Engineer: The target is ribosomal protein S18-alanine N-acetyltransferase from Gammaproteobacteria.

Target sequence: MSSGITTKTKPTIKLISISYNRLSRNDIDSIVPIEQQNSHNPWSKNQLIESILNPTNLCYSISIKNQIIGFLMAMPALDTADILNISINKAFQGKGYGNKLLHYLIKELKDRMISQLILEVRVSNQAAIAFYLKHGFEEISLRKNYYMNNSKHPNQKEDGIIMRLKF

Starting minibinder: EIKANISKEDFRRLFKAFLKEFEASGANGMIFEVEFGDKHYELLLAIVEVTGELSYELVEVKQ

Modelled complex:
């Protein structure tokens, strides 16, 4: 009678503690190092705090074992949201966490009747461009001389690319 | 690993346990990983900020 339940394979459960939270000012010491290691021209601590405290912004962390490993900052307007900043700790790059963070943002945006993301990226930032293309973003325009190439030569600026993801 | 039988009661117990863990964490969202046989799933539990409602998404993660 009960022979069928004693030999059956049970599902294997593997718990991974990945969590998402709204960034607060208390997270600043965790995200400053991530910003500095990843950006050619990193935002200052005050710029990061200002973005977190802006009530129109959506600012999220992604954490593993209660340690923040990445963050995203976006600003919704009408049917569009601008990605202002997105960074993943170098030790965790190439493992899909950027995609997870984007997916998390998009789920919230859909519930707000927002249907597209827009961002600006330096033409020289090939890694970010490749990441966005892989995730369905498309280039929609070029902004000539938008970014500083270095602080010593302010007249030598770099082009920016506007990319868009419709969802 | 060979999938023979999967109890709906066992799945409901797991979901209930994940929900308890998520609620206790205080997080806005949390991913739980589950393996059934040779298949790998991720369960996302999240509070939709604009509505305050619990949402979930179960996705098979392929190689």
């Amino acid at each position: 009678m009960s022979s069928g339940i004693t030999t059956k394979t049970k599902p294997t459960i593997k718990l991974i503690s990945i969590s998402y939270n709204r960034l607060s000012r208390n997270d600043i010491d965790s995200i400053v190092p991530i910003e500095q290691q990843n950006s050619h021209n990193p935002w200052s601590k005050n710029q990061l705090i200002e973005s977190i405290l802006n009530p129109t912004n959506l600012c999220y962390s992604i954490s593993i074992k209660n340690q923040i490993i990445g963050f995203l900052m976006a600003m919704p307007a009408l049917d569009t949201a601008d990605i202002l900043n997105i960074s993943i700790n170098k030790a965790f790059q190439g493992k899909g966490y950027g995609n997870k963070l984007l997916h998390y943002l998009i789920k919230e945006l859909k519930d707000r009747m927002i249907s597209q993301l827009i961002l600006e990226v330096r033409v020289s930032n090939q890694a970010a461009i490749a990441f966005y293309l892989k995730h369905g973003f498309e280039e929609i325009s070029l902004r000539k001389n938008y970014y500083m190439n270095n602080s010593k030569h302010p007249n030598q600026k770099e082009d920016g690319i506007i990319m868009r993801l419709k969802f | 690993e060979i999938k023979a039988n999967i109890s709906k009661e066992d799945f409901r117990r797991l979901f209930k346990a994940f929900l308890k863990e998520f609620e206790a964490s205080g997080a806005n969202g949390m991913i739980f990983e589950v393996e059934f046989g040779d298949k790998h799933y991720e369960l996302l539990l999240a509070i939709v900020e604009v509505t305050g409602e619990l949402s979930y998404e179960l996705v098979e993660v392929k190689q």

Analyst: All structures and binding effects here are computed predictions, not measurements.

Engineer: Binder F32, in strand 2, rests against target L15. Would the F32I mutant lose grip on the target?

Analyst: Yes, its predicted grip loosens sharply, so the starting design remains the reference. I32 still touches L15, but the binder shifts, and its N28 trades a backbone pairing with target Y20 for one with I18. The aromatic ring may help keep the strand aligned.

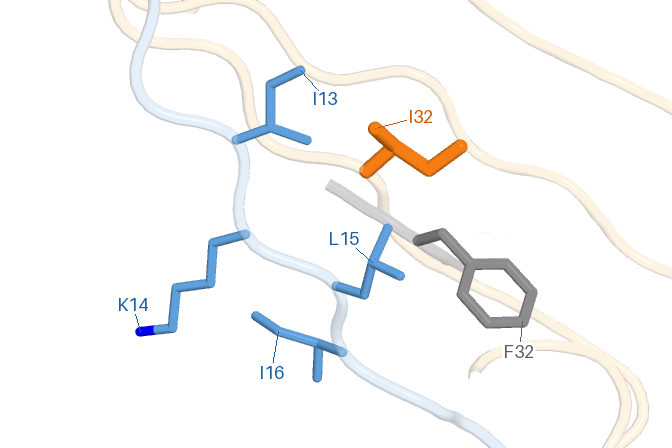
F32I, with the old side chain gray, the new one orange, and target I13, K14, L15 and I16 blue. Only one of the repeated predictions is pictured each time, with dashes for its possible hydrogen bonds; some don't hold up in repeat predictions, and the text doesn't count them.

Engineer: In strand 2, binder I31 touches target I18, Y20 and K100, while binder E33 touches target K14 and I16. Does I31T with E33F strengthen the hold?

Analyst: Yes, predicted binding strengthens, and this mutant becomes the reference. Both positions keep their backbone pairing. T31 adds a hydrogen bond to target Y20, and F33 lies against target K14, I18 and K100. The hydroxyl plausibly suits tyrosine, and the ring suits isoleucine and the lysines' carbon chains, but neither replacement can be credited alone.

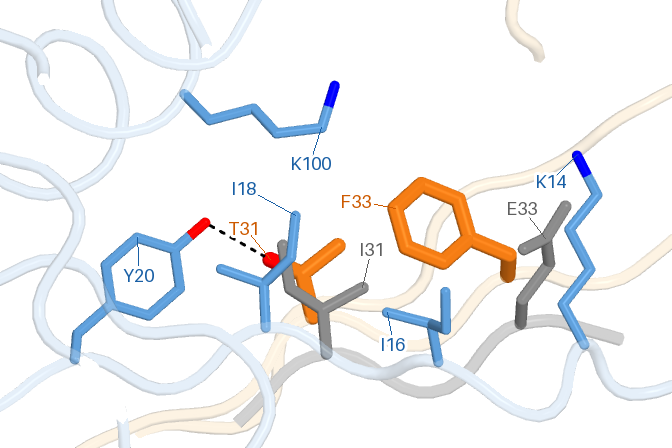
I31T and E33F with target K14, I16, I18, Y20 and K100.

Engineer: Binder E21, in helix 1, just grazes target S17. Would E21Y be a step backward?

Analyst: No, the prediction is more like standing still, and the reference stays. Tyrosine also only grazes S17, so its ring apparently finds little to engage.

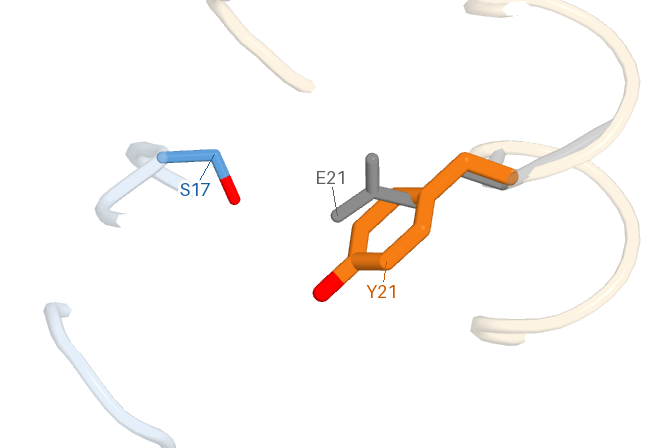
E21Y beside target S17.

Engineer: Binder G29, in strand 2, pairs with the backbone of target Y20. Does G29Q make the association less stable?

Analyst: Yes, it is predicted to be far less stable, so glycine stays. The mutant cannot be placed reliably on the target. A likely explanation is that the paired strands leave no room for a side chain here.

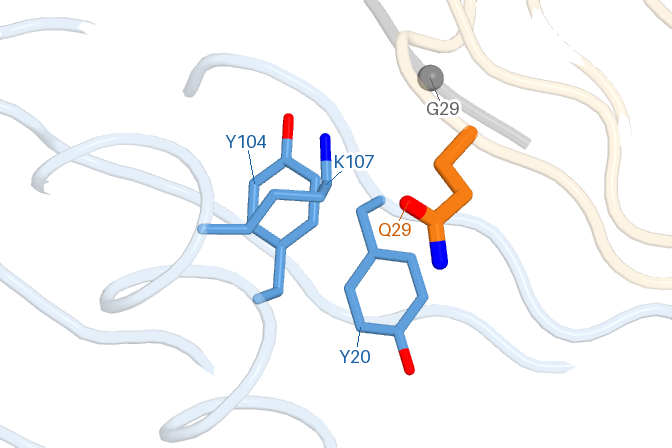
G29Q with target Y20, Y104 and K107.

Engineer: Binder loop residue E49 forms salt bridges with target R22 and R112 and hydrogen-bonds to Y60. What is your verdict on E49K together with G29S, at the glycine pairing with target Y20: help, hindrance or neither?

Analyst: A large predicted hindrance, and neither is kept. No dependable bound arrangement emerges. Serine may crowd the strand pairing, and lysine would face two positive arginines, but their effects cannot be separated.

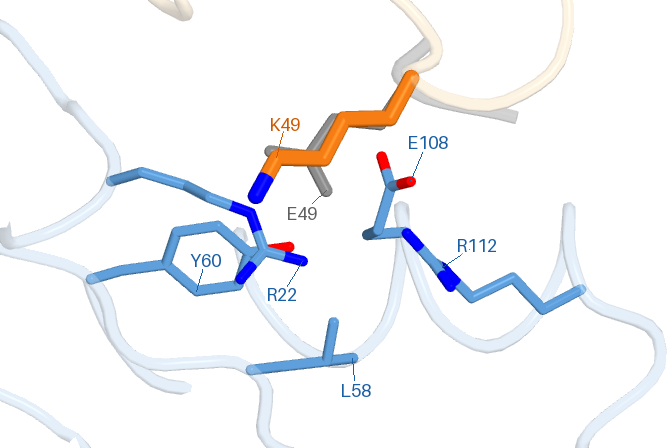
E49K laid onto the reference pose, with target R22, L58, Y60, E108 and R112.

Engineer: If that same glutamate, with its arginine and tyrosine partners, were changed alone by E49T, would the binder lose grip?

Analyst: Yes, its modelled grip loosens, so E49 stays. Threonine hydrogen-bonds to target E108 but loses the salt bridges and the Y60 contact. Glutamate's reach and charge seem worth having, even near the negative E108.

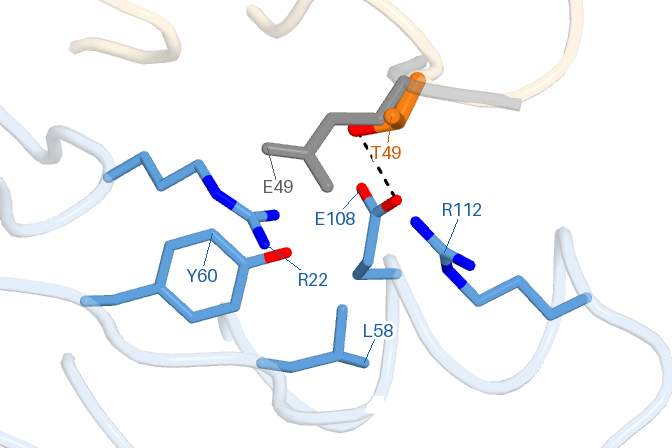
E49T with target R22, L58, Y60, E108 and R112.

Engineer: Binder V48, in strand 3, sits against target D111. Does V48S strengthen the hold?

Analyst: Yes, computed binding strengthens, making this the reference. Serine hydrogen-bonds to D111, and a hydroxyl probably suits that carboxylate better than valine's methyl groups do. Target K107 also exchanges its contact with binder L44 for one with A46.

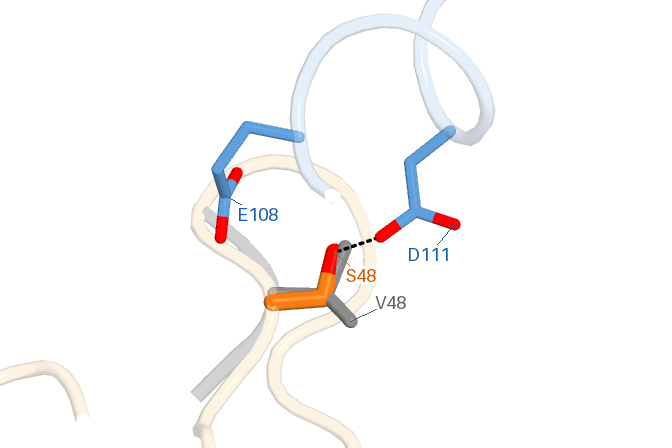
V48S with target E108 and D111.

Engineer: Binder N5 lies in a loop with no lasting target contact. Would N5K be a step backward?

Analyst: No, predicted binding stands about still, and the reference is unchanged. Lysine finds no steady partner either, which may be why it matters little, although binder L44 regains its contact with target K107.

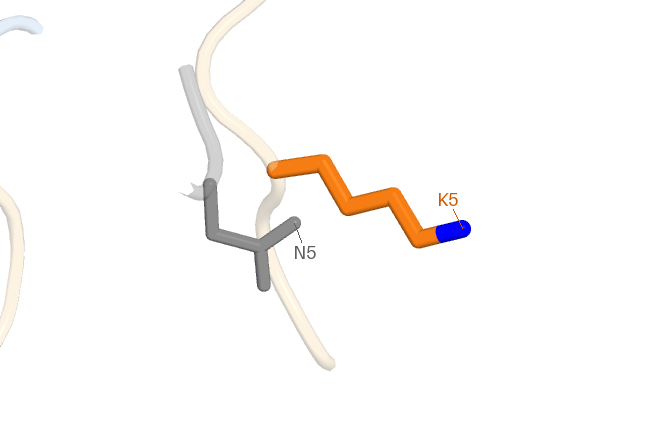
N5K, with the old binder laid onto the new pose and no target residue near enough to draw.

Engineer: In strand 2, binder G29 pairs with target Y20, while binder E35 pairs with target T12 and forms a salt bridge with K14. Does G29Y with E35Q make the association less stable?

Analyst: Yes, much less stable in the prediction, so both are dropped. The binder's placement becomes uncertain. Given G29Q, a bulky residue at 29 is the likelier cause, though losing the charge at 35 could contribute.

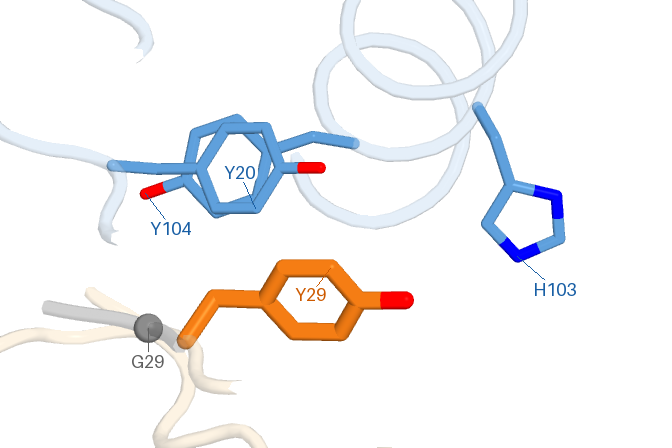
G29Y with target Y20, H103 and Y104.

Engineer: Back at binder E21, which skims target S17, is E21M a help, a hindrance or neither?

Analyst: Neither, really, as predicted, and E21 stays. Methionine makes no persistent contact. As with tyrosine, the position seems too peripheral in this pose to matter.

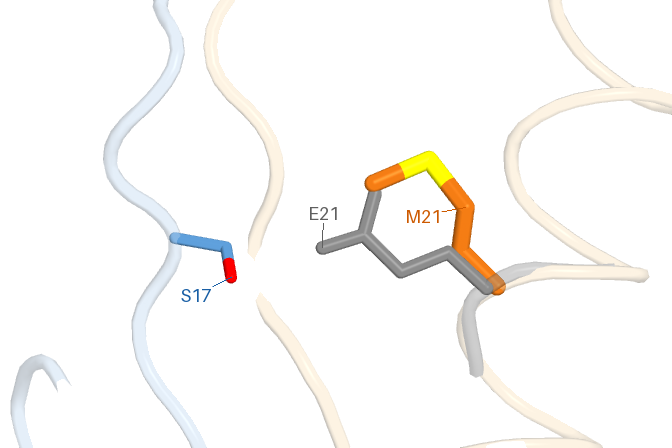
E21M beside target S17.

Engineer: Binder S48 hydrogen-bonds to target D111. Would the S48K mutant lose grip?

Analyst: No, its expected grip is about the same, and serine is retained. Lysine lies against D111 without that hydrogen bond. Among other shifts, binder N28 gains hydrogen bonds to target R22 and Y104, while binder S55 loses one to target K107. Opposite charge may compensate at 48, suggesting that more than one polar side chain suits this acidic spot.

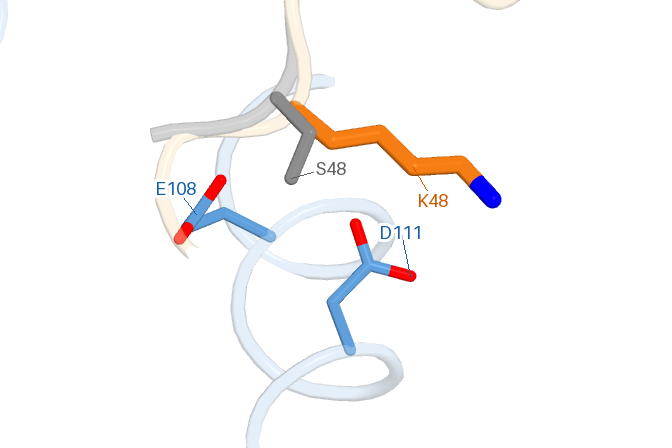
S48K with target E108 and D111.

Engineer: Binder N5 has no steady partner, while binder F33 pairs with the backbone of target K14 and touches K14, I18 and K100. Does N5K with F33P strengthen the hold?

Analyst: No, predicted binding gets far weaker, and the reference stands. No convincing bound structure appears. Since N5K alone changes little, proline is the likely cause: it lacks the backbone NH used in strand pairing, and it removes the aromatic ring.

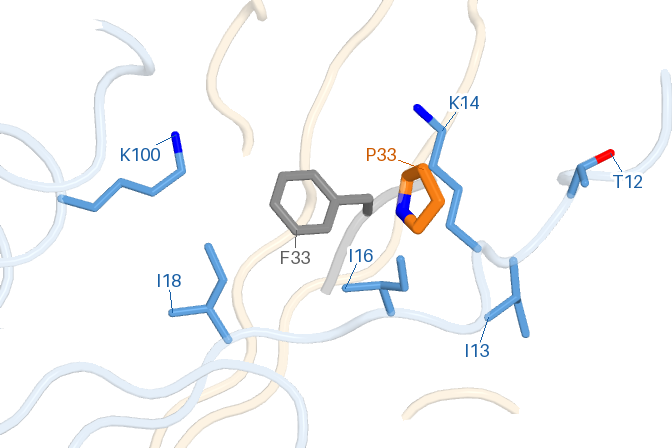
F33P laid onto the reference pose, with target residues including K14, I16, I18 and K100.

Engineer: Binder G29 pairs with target Y20, and binder E49 bridges target R22 and R112. Would G29L with E49D be a step backward?

Analyst: Yes, modelled binding worsens greatly, and neither carries forward. There is no trustworthy pose to inspect. Aspartate keeps the charge with less reach, which might matter, but the result matches the other mutants that give position 29 a side chain.

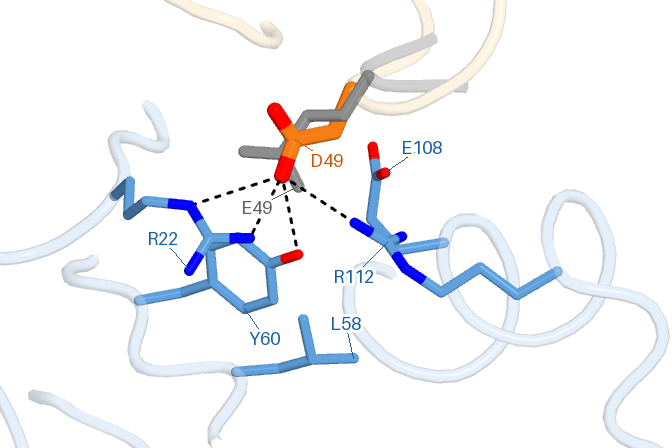
E49D with target R22, L58, Y60, E108 and R112.

Engineer: Binder L44, in strand 3, touches target Y20, and binder S55, in strand 4, hydrogen-bonds to target K107. Does L44N with S55E make the association less stable?

Analyst: No, computed stability is about the same, so the reference stays. N44 leaves Y20 and only brushes target H103. E55 forms a salt bridge with K107 but sits near the target's negative D111. Gains and losses may cancel.

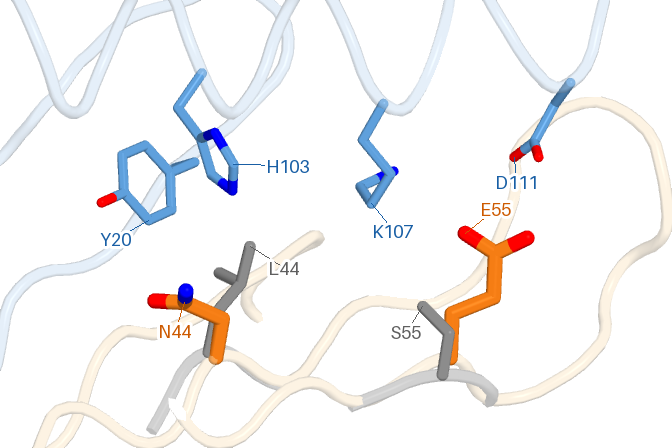
L44N and S55E with target Y20, H103, K107 and D111.

Engineer: Binder M30, in strand 2, rests on target S19, and binder N5 has no regular contact. What is your verdict on N5I with M30L?

Analyst: A predicted hindrance, so neither is kept. I5 finds no partner, and L30 still meets S19. Some contacts appear elsewhere, but binder N28 loses target N21, and binder F33 loses target K100. Branched leucine may disturb the strand, though this mutant does not isolate it.

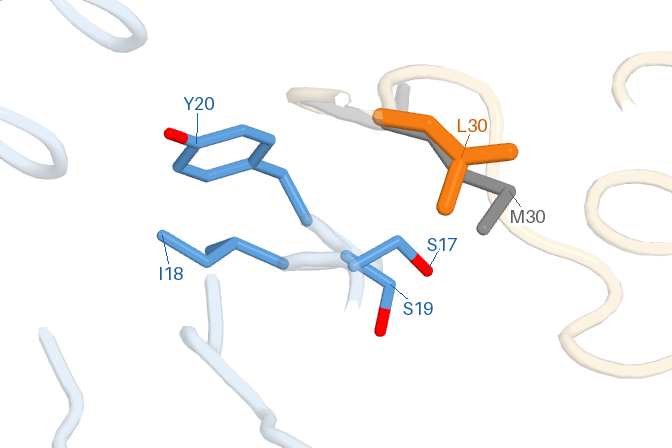
M30L with target S17, I18, S19 and Y20.

Engineer: Binder N28, in strand 2, makes backbone hydrogen bonds to target Y20 and N21 and leans on N21. Would N28M loosen the grip?

Analyst: No, the predicted grip stays much the same, and N28 remains. Methionine preserves those bonds and also reaches target R22, Y60 and Y104. The extra contacts bring no clear benefit, so the backbone may matter most here.

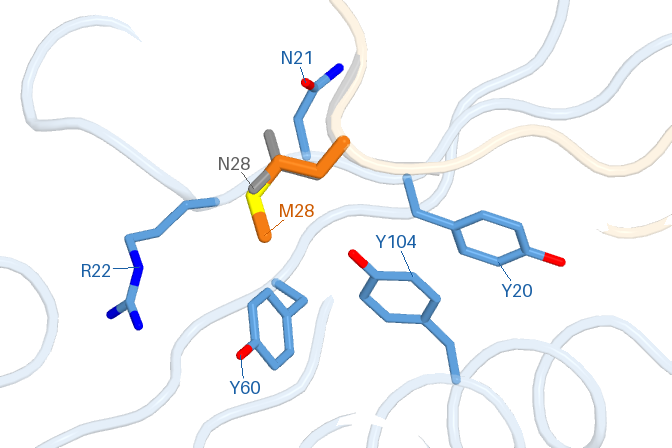
N28M with target Y20, N21, R22, Y60 and Y104.

Engineer: Binder L14, in helix 1, lies against target I13. Does L14I strengthen the hold?

Analyst: Yes, it strengthens predicted binding and becomes the reference. I14 itself only brushes target T12. Binder F18 moves from target I13 to T12 and K14, binder E21 gains a salt bridge with K14, and binder F33 gives up its K14 contacts. The contacts at 14 don't explain the gain, which may come from this wider rearrangement.

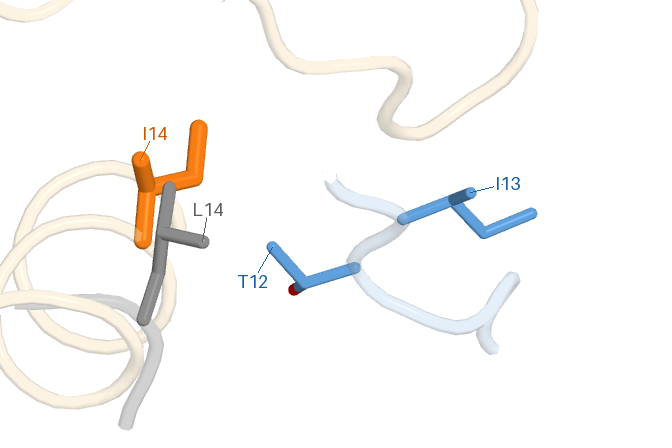
L14I with target T12 and I13.

Engineer: Binder R12, in helix 1, makes no sustained target contact. Would R12E be a step backward?

Analyst: No, it is predicted to be more like standing still, and R12 stays. Glutamate also lacks a partner, so the charge reversal is probably too far from the target to count.

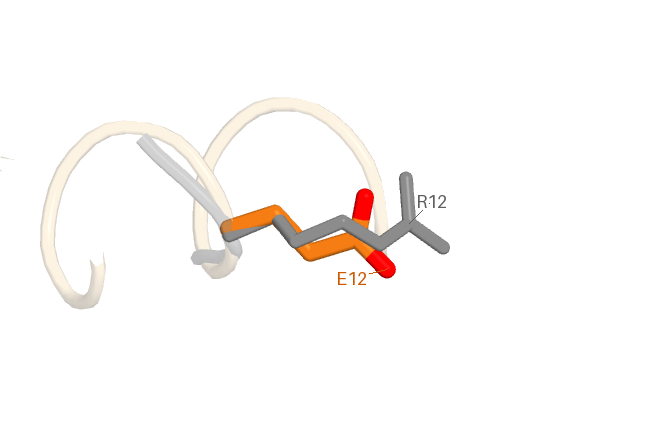
R12E, with no target residue near enough to draw.

Engineer: Which design ranks best overall?

Analyst: The one carrying L14I, I31T, E33F and V48S. It is predicted to bind far better than the start, with a confidently modelled interface.

Its sequence is: EIKANISKEDFRRIFKAFLKEFEASGANGMTFFVEFGDKHYELLLAISEVTGELSYELVEVKQ

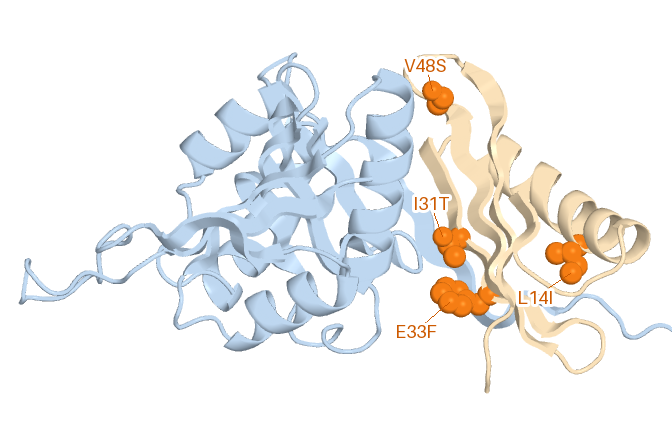
The whole final complex, with the target pale blue, the binder pale orange, and side chains that differ from the start as orange spheres.

Engineer: What does this target want from a binder?

Analyst: The predictions favor a binder strand that pairs along target I13 to Y20. In the best design, binder N28 and G29 pair with target Y20, T31 with target I18, F33 with target L15 and I16, and E35 with target I13. That strand does best with glycine at 29, phenylalanine rather than isoleucine at 32, and threonine at 31 together with phenylalanine at 33. Methionine is the safer choice at 30, and isoleucine is favored over leucine at 14 in the helix.

At the charged patch, the predictions favor glutamate at binder 49, reaching target R22, R112 and Y60, and a polar residue such as serine or lysine at binder 48, beside target D111. Binder positions 5, 12, 21 and 28 tolerate the single replacements tried, although those at 21 precede its salt bridge with target K14. The predictions argue against a side chain at 29, proline in the pairing strand, and removing the negative charge at 49.